# Fitting a minibinder to a SnoaL-like domain

The target was a SnoaL-like domain-containing protein: MSTTADRLDVIDTCTRMGWYTDQRDWEALERVFTDEVRLDYTSLNGGEPAVVPAKGLVSAWAGLLGAFTATQHVFSNFLVDLDGDSAVCTAMFQATHRLPNEHGGPLWTLGGHYRFALVRTDDGWRIGDVVMTATWADGNQQLLTLASRSQES

The starting design was a 70-residue minibinder: SEEEREEMMRAFLRIVREFLEENGVEFSGNNPFYFLTQFAGYVVDVPSMEEAEERLREKLREYLERRRAQ

Predicted structure:
């Protein structure tokens, strides 16, 4: 039997991942995760899933995503499956990235869905496994390259 | 500190790009996100920028050697 409070807390935790990223609150974002996090963004970037320290993940996202003048993650259609001190949460998402530039359009939008695996800790629910499945994208796909180049200077 | 983190991230992207391009691997498209995600953990909590760069270059070298051996 699931509880309403646990379901709401799981959804809140997943929502905070997008919220803190878009607010550039990297310190708060680190606390959304367990100390190590399994990441699978292979639908977007290829490669293989990896287990990484949350501090490293947040530093990487701060560097690349922080280079956009704005990002906006919208999550919806949450489904939560609770199992004691573990949870799985799926959601649809759209993430729009804005970077005005002299080479093309300023927006790139990625859409798809997430699967989050969470564990209950003494500090609340934390995300330990993230699978992002990108199903579509629109806009100026060169923005990731431009953002990474701007951080090099 | 936040200043040190920003410096490390700028150096991180530069080192990765330079190393990969030196080895014939294009650093464009989704590659920045892939390498940031996969390799940032090796430089977190390292006590100096010099030590962080050494460790990052070693891990990148190991990565390319694995790919070439296949």
């Amino acid at each position: 039997m699931s509880t309403t409070a646990d379901r709401l807390d799981v959804i809140d935790t997943c929502t905070r991942m997008g919220w803190y990223t878009d607010q550039r609150d990297w310190e708060a974002l680190e606390r959304v995760f367990t100390d190590e996090v399994r990441l699978d963004y292979t639908s977007l970037n290829g490669g293989e899933p990896a287990v990484v320290p949350a501090k490293g993940l947040v530093s990487a996202w701060a560097g690349l995503l922080g280079a956009f003048t704005a990002t906006q993650h919208v999550f919806s259609n949450f489904l939560v499956d609770l199992d004691g001190d573990s949870a799985v949460c799926t959601a649809m998402f759209q993430a729009t990235h804005r970077l005005p530039n002299e080479h093309g359009g300023p927006l790139w939008t990625l859409g798809g869905h997430y699967r989050f695996a969470l564990v209950r800790t003494d500090d609340g629910w934390r995300i330990g496994d993230v699978v992002m499945t990108a199903t579509w994208a629109d806009g100026n796909q060169q923005l990731l390259t431009l953002a990474s180049r701007s951080q090099e200077s | 500190s936040e200043e040190e983190r920003e410096e490390m991230m700028r150096a991180f992207l530069r080192i990765v790009r330079e190393f990969l391009e030196e080895n014939g691997v294009e650093f464009s498209g989704n590659n920045p996100f892939y390498f940031l995600t996969q390799f940032a953990g090796y430089v977190v909590d390292v006590p100096s920028m010099e030590e962080a760069e050494e460790r990052l270059r070693e891990k990148l070298r190991e990565y390319l050697e694995r790919r070439r051996a296949q």

The target site comprised a helical stretch from K55 to L65, another near the C terminus from L144 to E152, and the strands and loops around L39 to P53. All structures and outcomes described here were computed, and none was measured.

Each variant was built on the best design so far, called the reference. Mutated residues belong to the binder, and the partners they touch belong to the target. The first reference was the starting design, which the prediction could not place on the target with confidence.

## Helices 1 and 2 and the loop between them

The S28→L/L36→Q variant altered a loop residue and a helix 2 residue, neither with a known partner. Its predicted binding strength was lower than that of the reference. Its placement was also uncertain, so contacts could not explain the result.

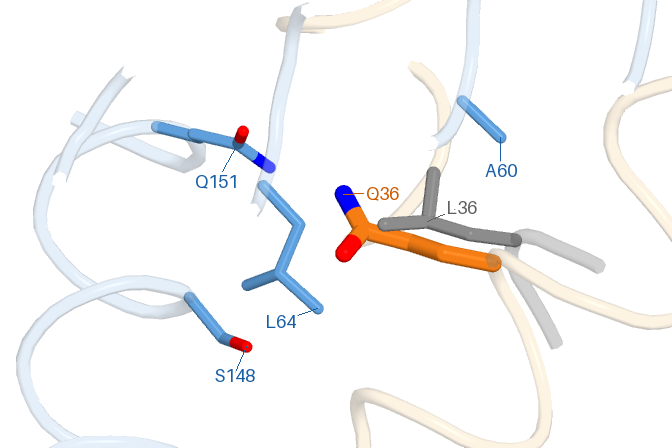
L36→Q near target A60, L64, S148 and Q151, with the old side chain gray, the new one orange and target residues blue. Throughout, dashed lines are the polar contacts of just the one model drawn; the description keeps to bonds found in a majority of the models.

N30→V replaced a polar helix 2 residue, again without assignable contacts. Next to the reference, this variant was predicted to bind worse. Asparagine often stabilizes the start of a helix, a role valine fills poorly, but without a reliable complex that explanation remained a guess.

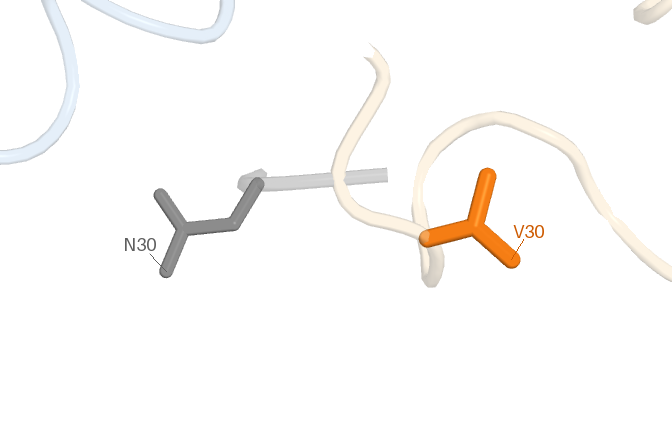
N30→V, with the old binder laid onto the new pose and no target residue close enough to draw.

G29→H/A40→S enlarged two small helix 2 residues whose partners were unknown. Introduced into the reference, the pair produced a loss in predicted binding. Once more, no dependable arrangement emerged to suggest a cause.

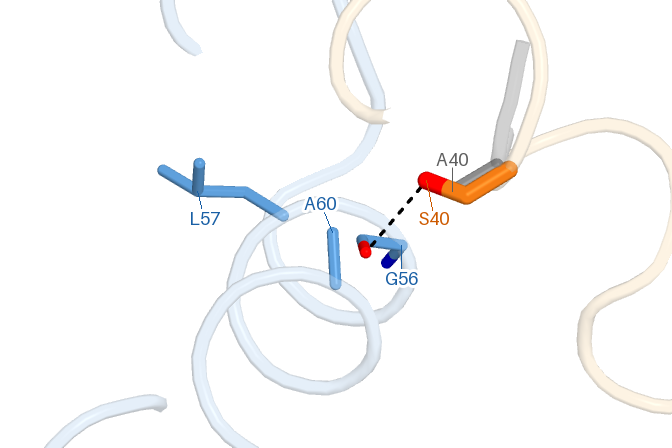
A40→S near target G56, L57 and A60.

L13→V shortened a hydrophobic helix 1 side chain that had no established contact. The mutation improved predicted binding, and the variant became the reference. The binder now had a defined position, with V13 against target Q151 and E152. The smaller residue may have let helix 1 settle there, although the contacts did not show why leucine had not.

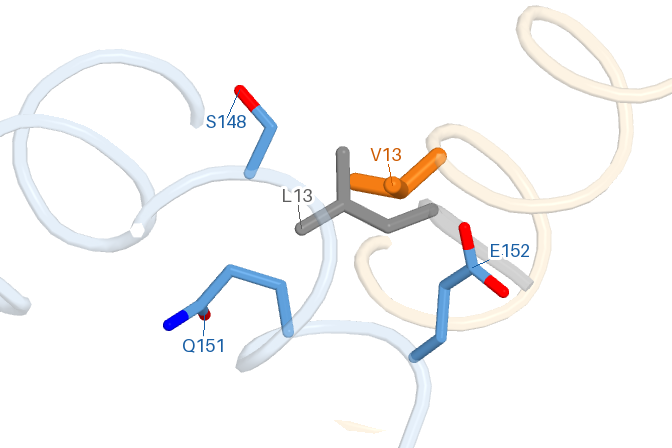
L13→V near target S148, Q151 and E152.

## Helix 2 and its neighbors at the interface

In T37→Q/Q38→R/V44→L, the old T37 had only grazed target L39, L57 and W61. Binder Q38 had hydrogen-bonded to the backbone of target E48, and V44, in the loop after helix 2, had brushed G56. Together the mutations strongly favored predicted binding, and all were carried forward.

Q37 rested firmly against the same target residues and hydrogen-bonded to W61. R38 lay against A50, and binder L44 covered P53, K55 and G56. Longer side chains probably closed gaps, with glutamine offering both a nonpolar stem and a polar tip, but no mutation could be credited individually.

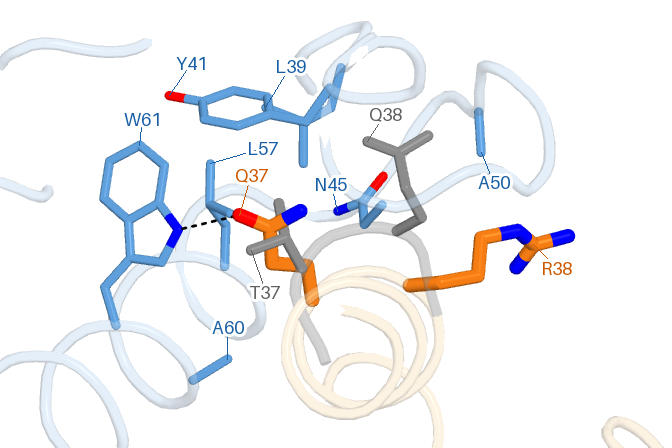
T37→Q/Q38→R near target L39, Y41, A50, L57 and W61.

V13→F/N30→K changed the valine beside target Q151 and E152, and an asparagine that touched target L44 and N45 and hydrogen-bonded to the L44 backbone. Predicted binding was weaker than for the reference. F13 reached G63, S148 and Q151, while K30 kept the packing but lost the hydrogen bond. In this setting, the larger ring may not have repaid that loss.

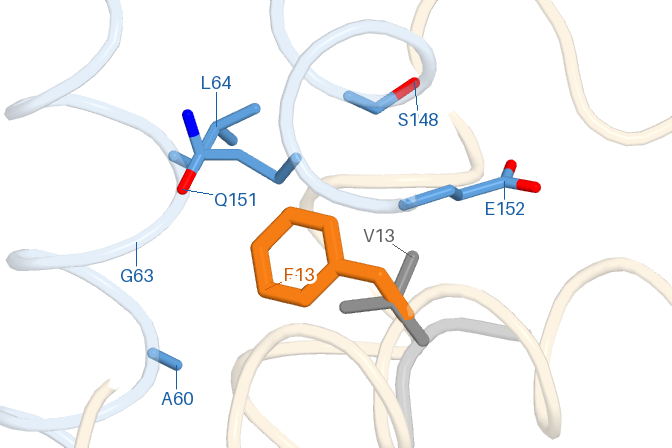
V13→F near target G63, L64, S148, Q151 and E152.

F12→I/R66→K altered a helix 1 residue with no persistent partner and a helix 3 arginine that formed a salt bridge with target E48. The variant was predicted to bind worse than the reference. Neither new residue held on to the target, and binder R10 and V13 left E152, although binder E21 gained a salt bridge with R149. Lysine may have lacked arginine's reach to E48, or I12 may have disturbed the binder's own packing.

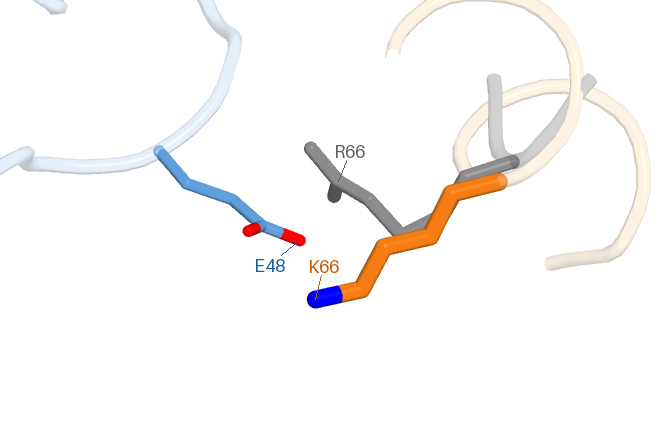
R66→K near target E48.

R17→M/P32→T/L44→F removed a helix 1 salt bridge to target E152, a proline against S148, and the leucine over P53, K55 and G56. It produced a large loss in predicted binding. M17 touched S148, R149 and E152 but could not pair charges. T32 stayed on S148, while F44 left P53 and K55 to lie on G56 and S59. The missing charge pair and the shifted loop contact were both plausible causes.

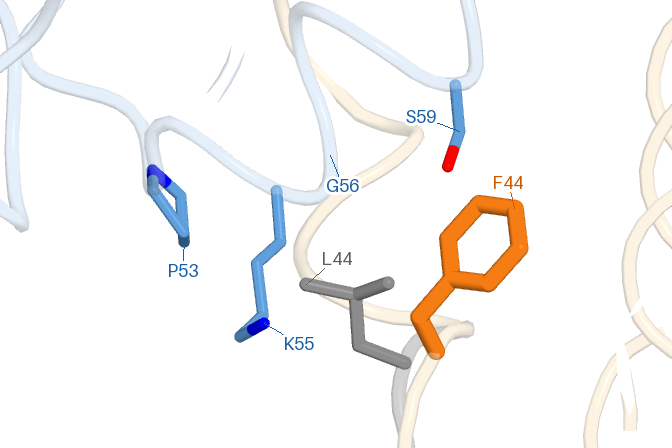
L44→F near target P53, K55, G56 and S59.

R10→N/S28→Q/G41→K involved an arginine resting on target E152 and S153, a serine just reaching T145, and a glycine skimming P53 and G56. The combination severely impaired predicted binding, and the binder could no longer be placed reliably. Lysine may have crowded a close approach that glycine allowed, or shortening R10 may have loosened helix 1.

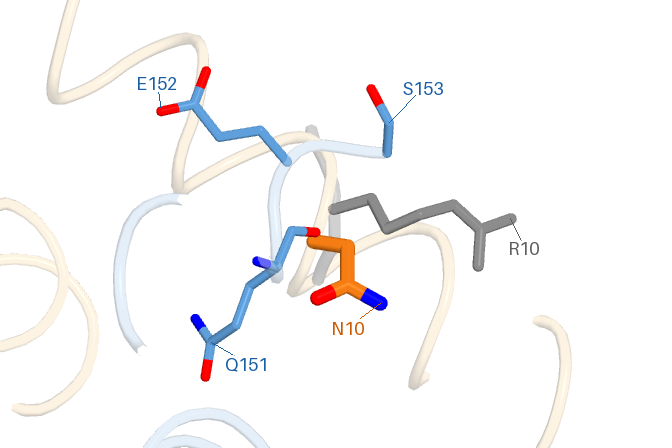
R10→N near target Q151, E152 and S153, with the variant laid onto the earlier design's pose.

In R14→K/A40→M, the arginine had lightly touched target E152 and the alanine had sat against G56. The pair strongly disfavored predicted binding. K14 kept the light contact, and M40 extended to S59, which binder M9 left for G63. Because glycine lets a neighboring helix come very close, methionine may have acted as a wedge, although its effect was not isolated.

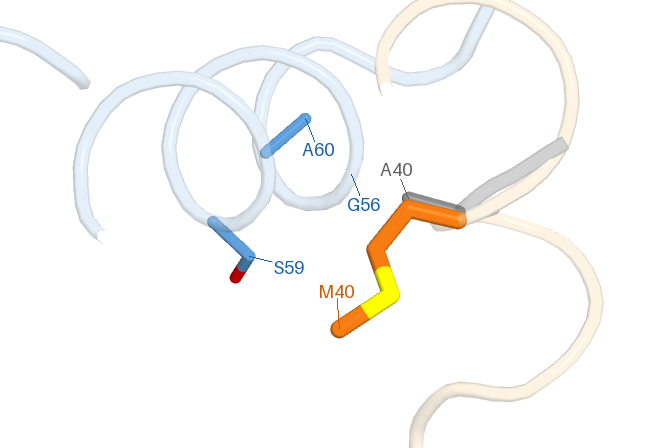
A40→M near target G56, S59 and A60.

R17→L/P32→A/F33→Q replaced the salt bridge partner of target E152, the proline on S148, and a phenylalanine nestled among target Y41, L44, W61, L64 and L144. Predicted binding fell far below that of the reference, and no trustworthy complex remained. Losing a charge pair while placing a polar amide in a hydrophobic pocket probably removed too much support at once.

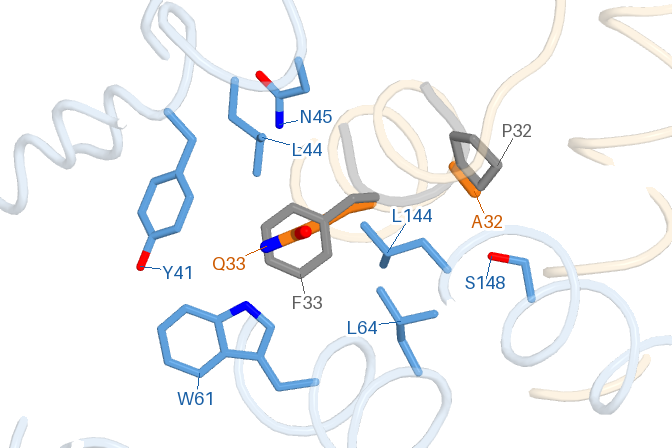
F33→Q/P32→A near target Y41, L44, W61, L64, L144 and S148.

## The surfaces around target L64 and E152

V13→F/N30→K/P32→V revisited the valine on target Q151 and E152 and the asparagine bonded to the target L44 backbone, and also replaced the proline on S148. This variant was predicted to bind far better and became the reference.

F13 spread across G63, L64, S148, Q151 and E152, V32 met L64, and K30 made only faint contact with target L44 and N45. Since V13→F/N30→K alone had lowered predicted binding, P32→V made the difference in this background. Valine may have completed a hydrophobic cluster with F13 around L64, or relieved a backbone constraint imposed by proline.

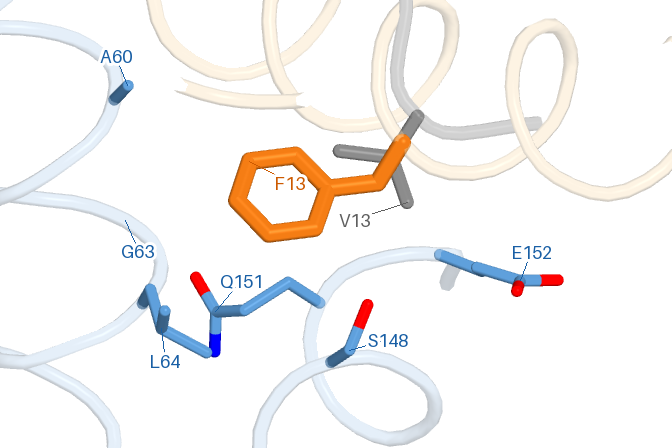
V13→F, as part of V13→F/N30→K/P32→V, near target G63, L64, S148, Q151 and E152.

R10→K exchanged the arginine on target E152 and S153 for another basic residue. It produced no appreciable change in predicted binding, and the reference was kept. K10 touched only S153, suggesting that this position's contact with E152 was dispensable.

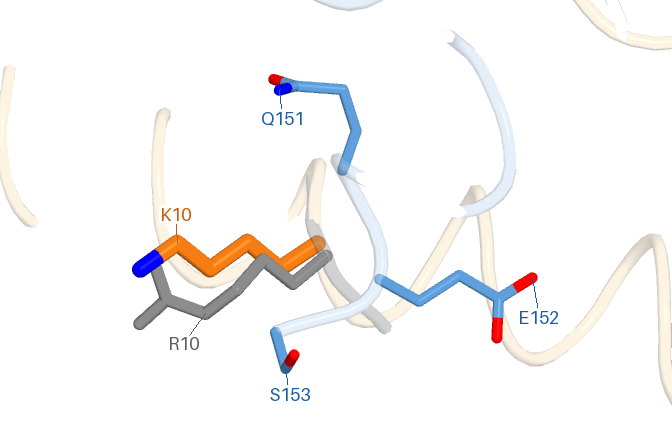
R10→K near target Q151, E152 and S153.

L44→D/Q70→Y changed the loop leucine, then lying on target K55 and G56, and the terminal glutamine, which grazed E48. The pair impaired predicted binding. D44 scarcely reached the leucine's partners and formed no salt bridge with K55, while Y70 found no lasting contact. The loss of nonpolar cover was the likelier cause.

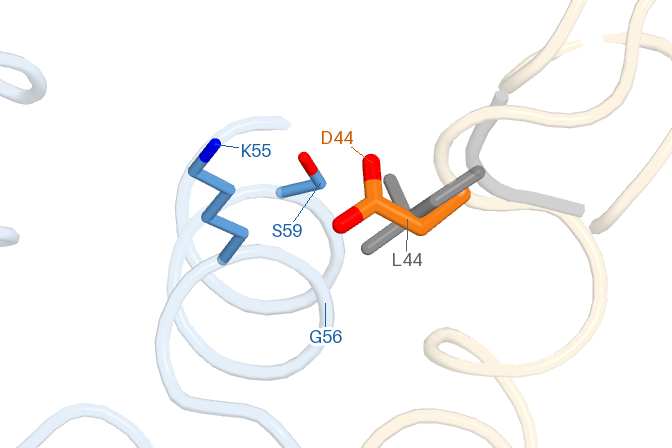
L44→D near target K55, G56 and S59.

In R14→H/K30→W, the arginine had rested on target E152 and the lysine had brushed target L44 and N45. These mutations strongly disfavored predicted binding. H14 remained on E152, and W30 reached target L44, W108, L110 and A137, with a backbone hydrogen bond to N45. Binder R17 lost contact with R149. The broader contacts did not explain the outcome, though the bulky ring may have strained the fit, or the largely neutral histidine may have suited E152 less well.

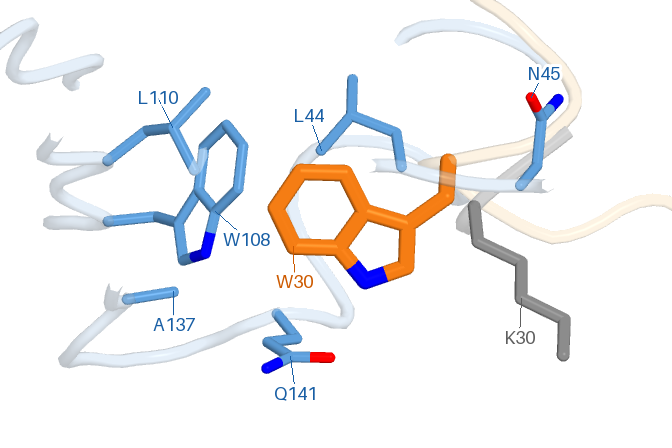
K30→W near target L44, N45, W108, L110 and A137.

F13→H/F27→A/F33→I replaced three phenylalanines. F13 had spanned target G63, L64, S148, Q151 and E152, F27 had skimmed T145, S148 and R149, and F33 had contacted target L44, L64, L65 and L144. Predicted binding was about level with the reference, which was retained.

H13 kept much of the packing and hydrogen-bonded to S148, A27 made a backbone hydrogen bond to R149, and I33 lay on A60 and L64. The new polar bonds may have offset the reduced hydrophobic contact.

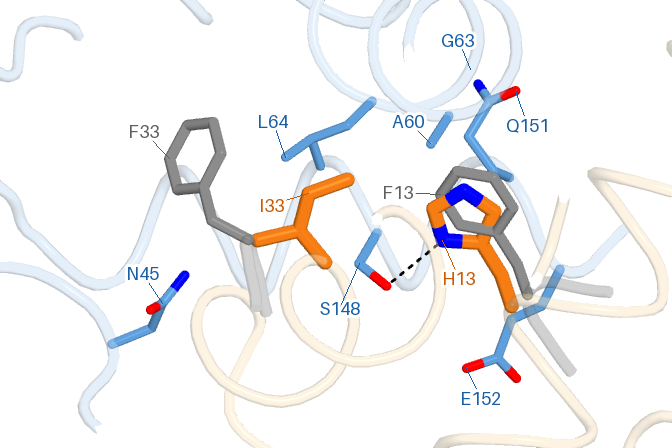
F13→H/F33→I near target A60, G63, L64, S148 and Q151.

R5→K/E6→K altered two helix 1 residues with no persistent target contact. The variant was predicted to bind better and became the reference. Neither lysine engaged the target steadily. Elsewhere, binder K30 settled on N45 and V32 on S148, while G29 lost a backbone hydrogen bond to T145. The effect was presumably indirect, perhaps from a more positive helix facing an acidic target.

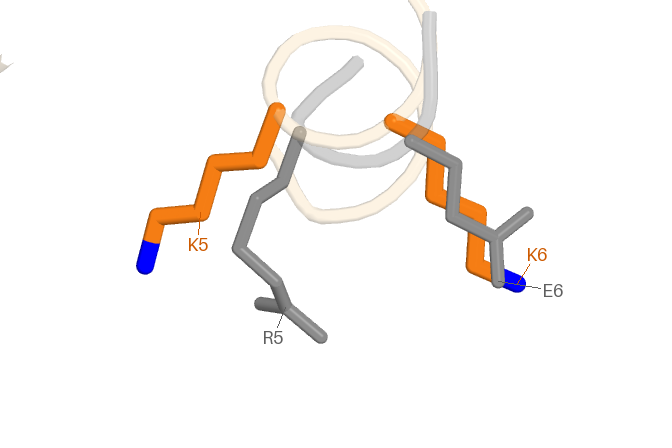
R5→K/E6→K, with no target residue close enough to draw.

## The complete interface

That variant was the best overall, with a confidently modelled interface and predicted binding far stronger than at the start. Its sequence was: SEEEKKEMMRAFFRIVREFLEENGVEFSGKNVFYFLQRFAGYVLDVPSMEEAEERLREKLREYLERRRAQ

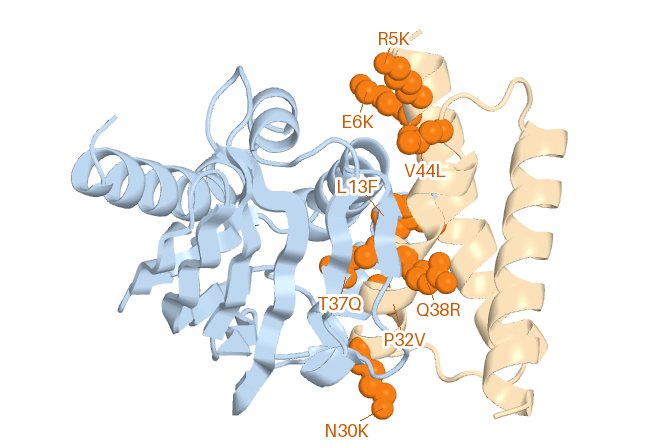
The final complex, with the target pale blue, the binder pale orange and side chains that differ from the start as orange spheres.

The predictions favored a hydrophobic center on target L64, surrounded by binder F13, V32, F33 and L36, with F33 also reaching target L44, W108 and L144. Histidine at 13 and isoleucine at 33 were tolerated in combination with A27. Alongside this center, the favored design placed Q37 against target W61 with a hydrogen bond, R38 on A50, and a leucine at 44 over P53, K55 and G56.

At the edges, the predictions favored basic residues: binder R10, R14 and R17 around target E152, and R66 paired with E48. Lysine served about as well at 10, and the lysine pair at 5 and 6 helped without steady contact.

Features to avoid, judged mostly from combined mutations, were an uncharged residue at 17, glutamine at 33, large side chains at 40 and 41 facing target G56, tryptophan at 30, and aspartate or phenylalanine at 44. Additional contacts alone did not ensure stronger predicted binding, and the value of a mutation could depend on its neighbors.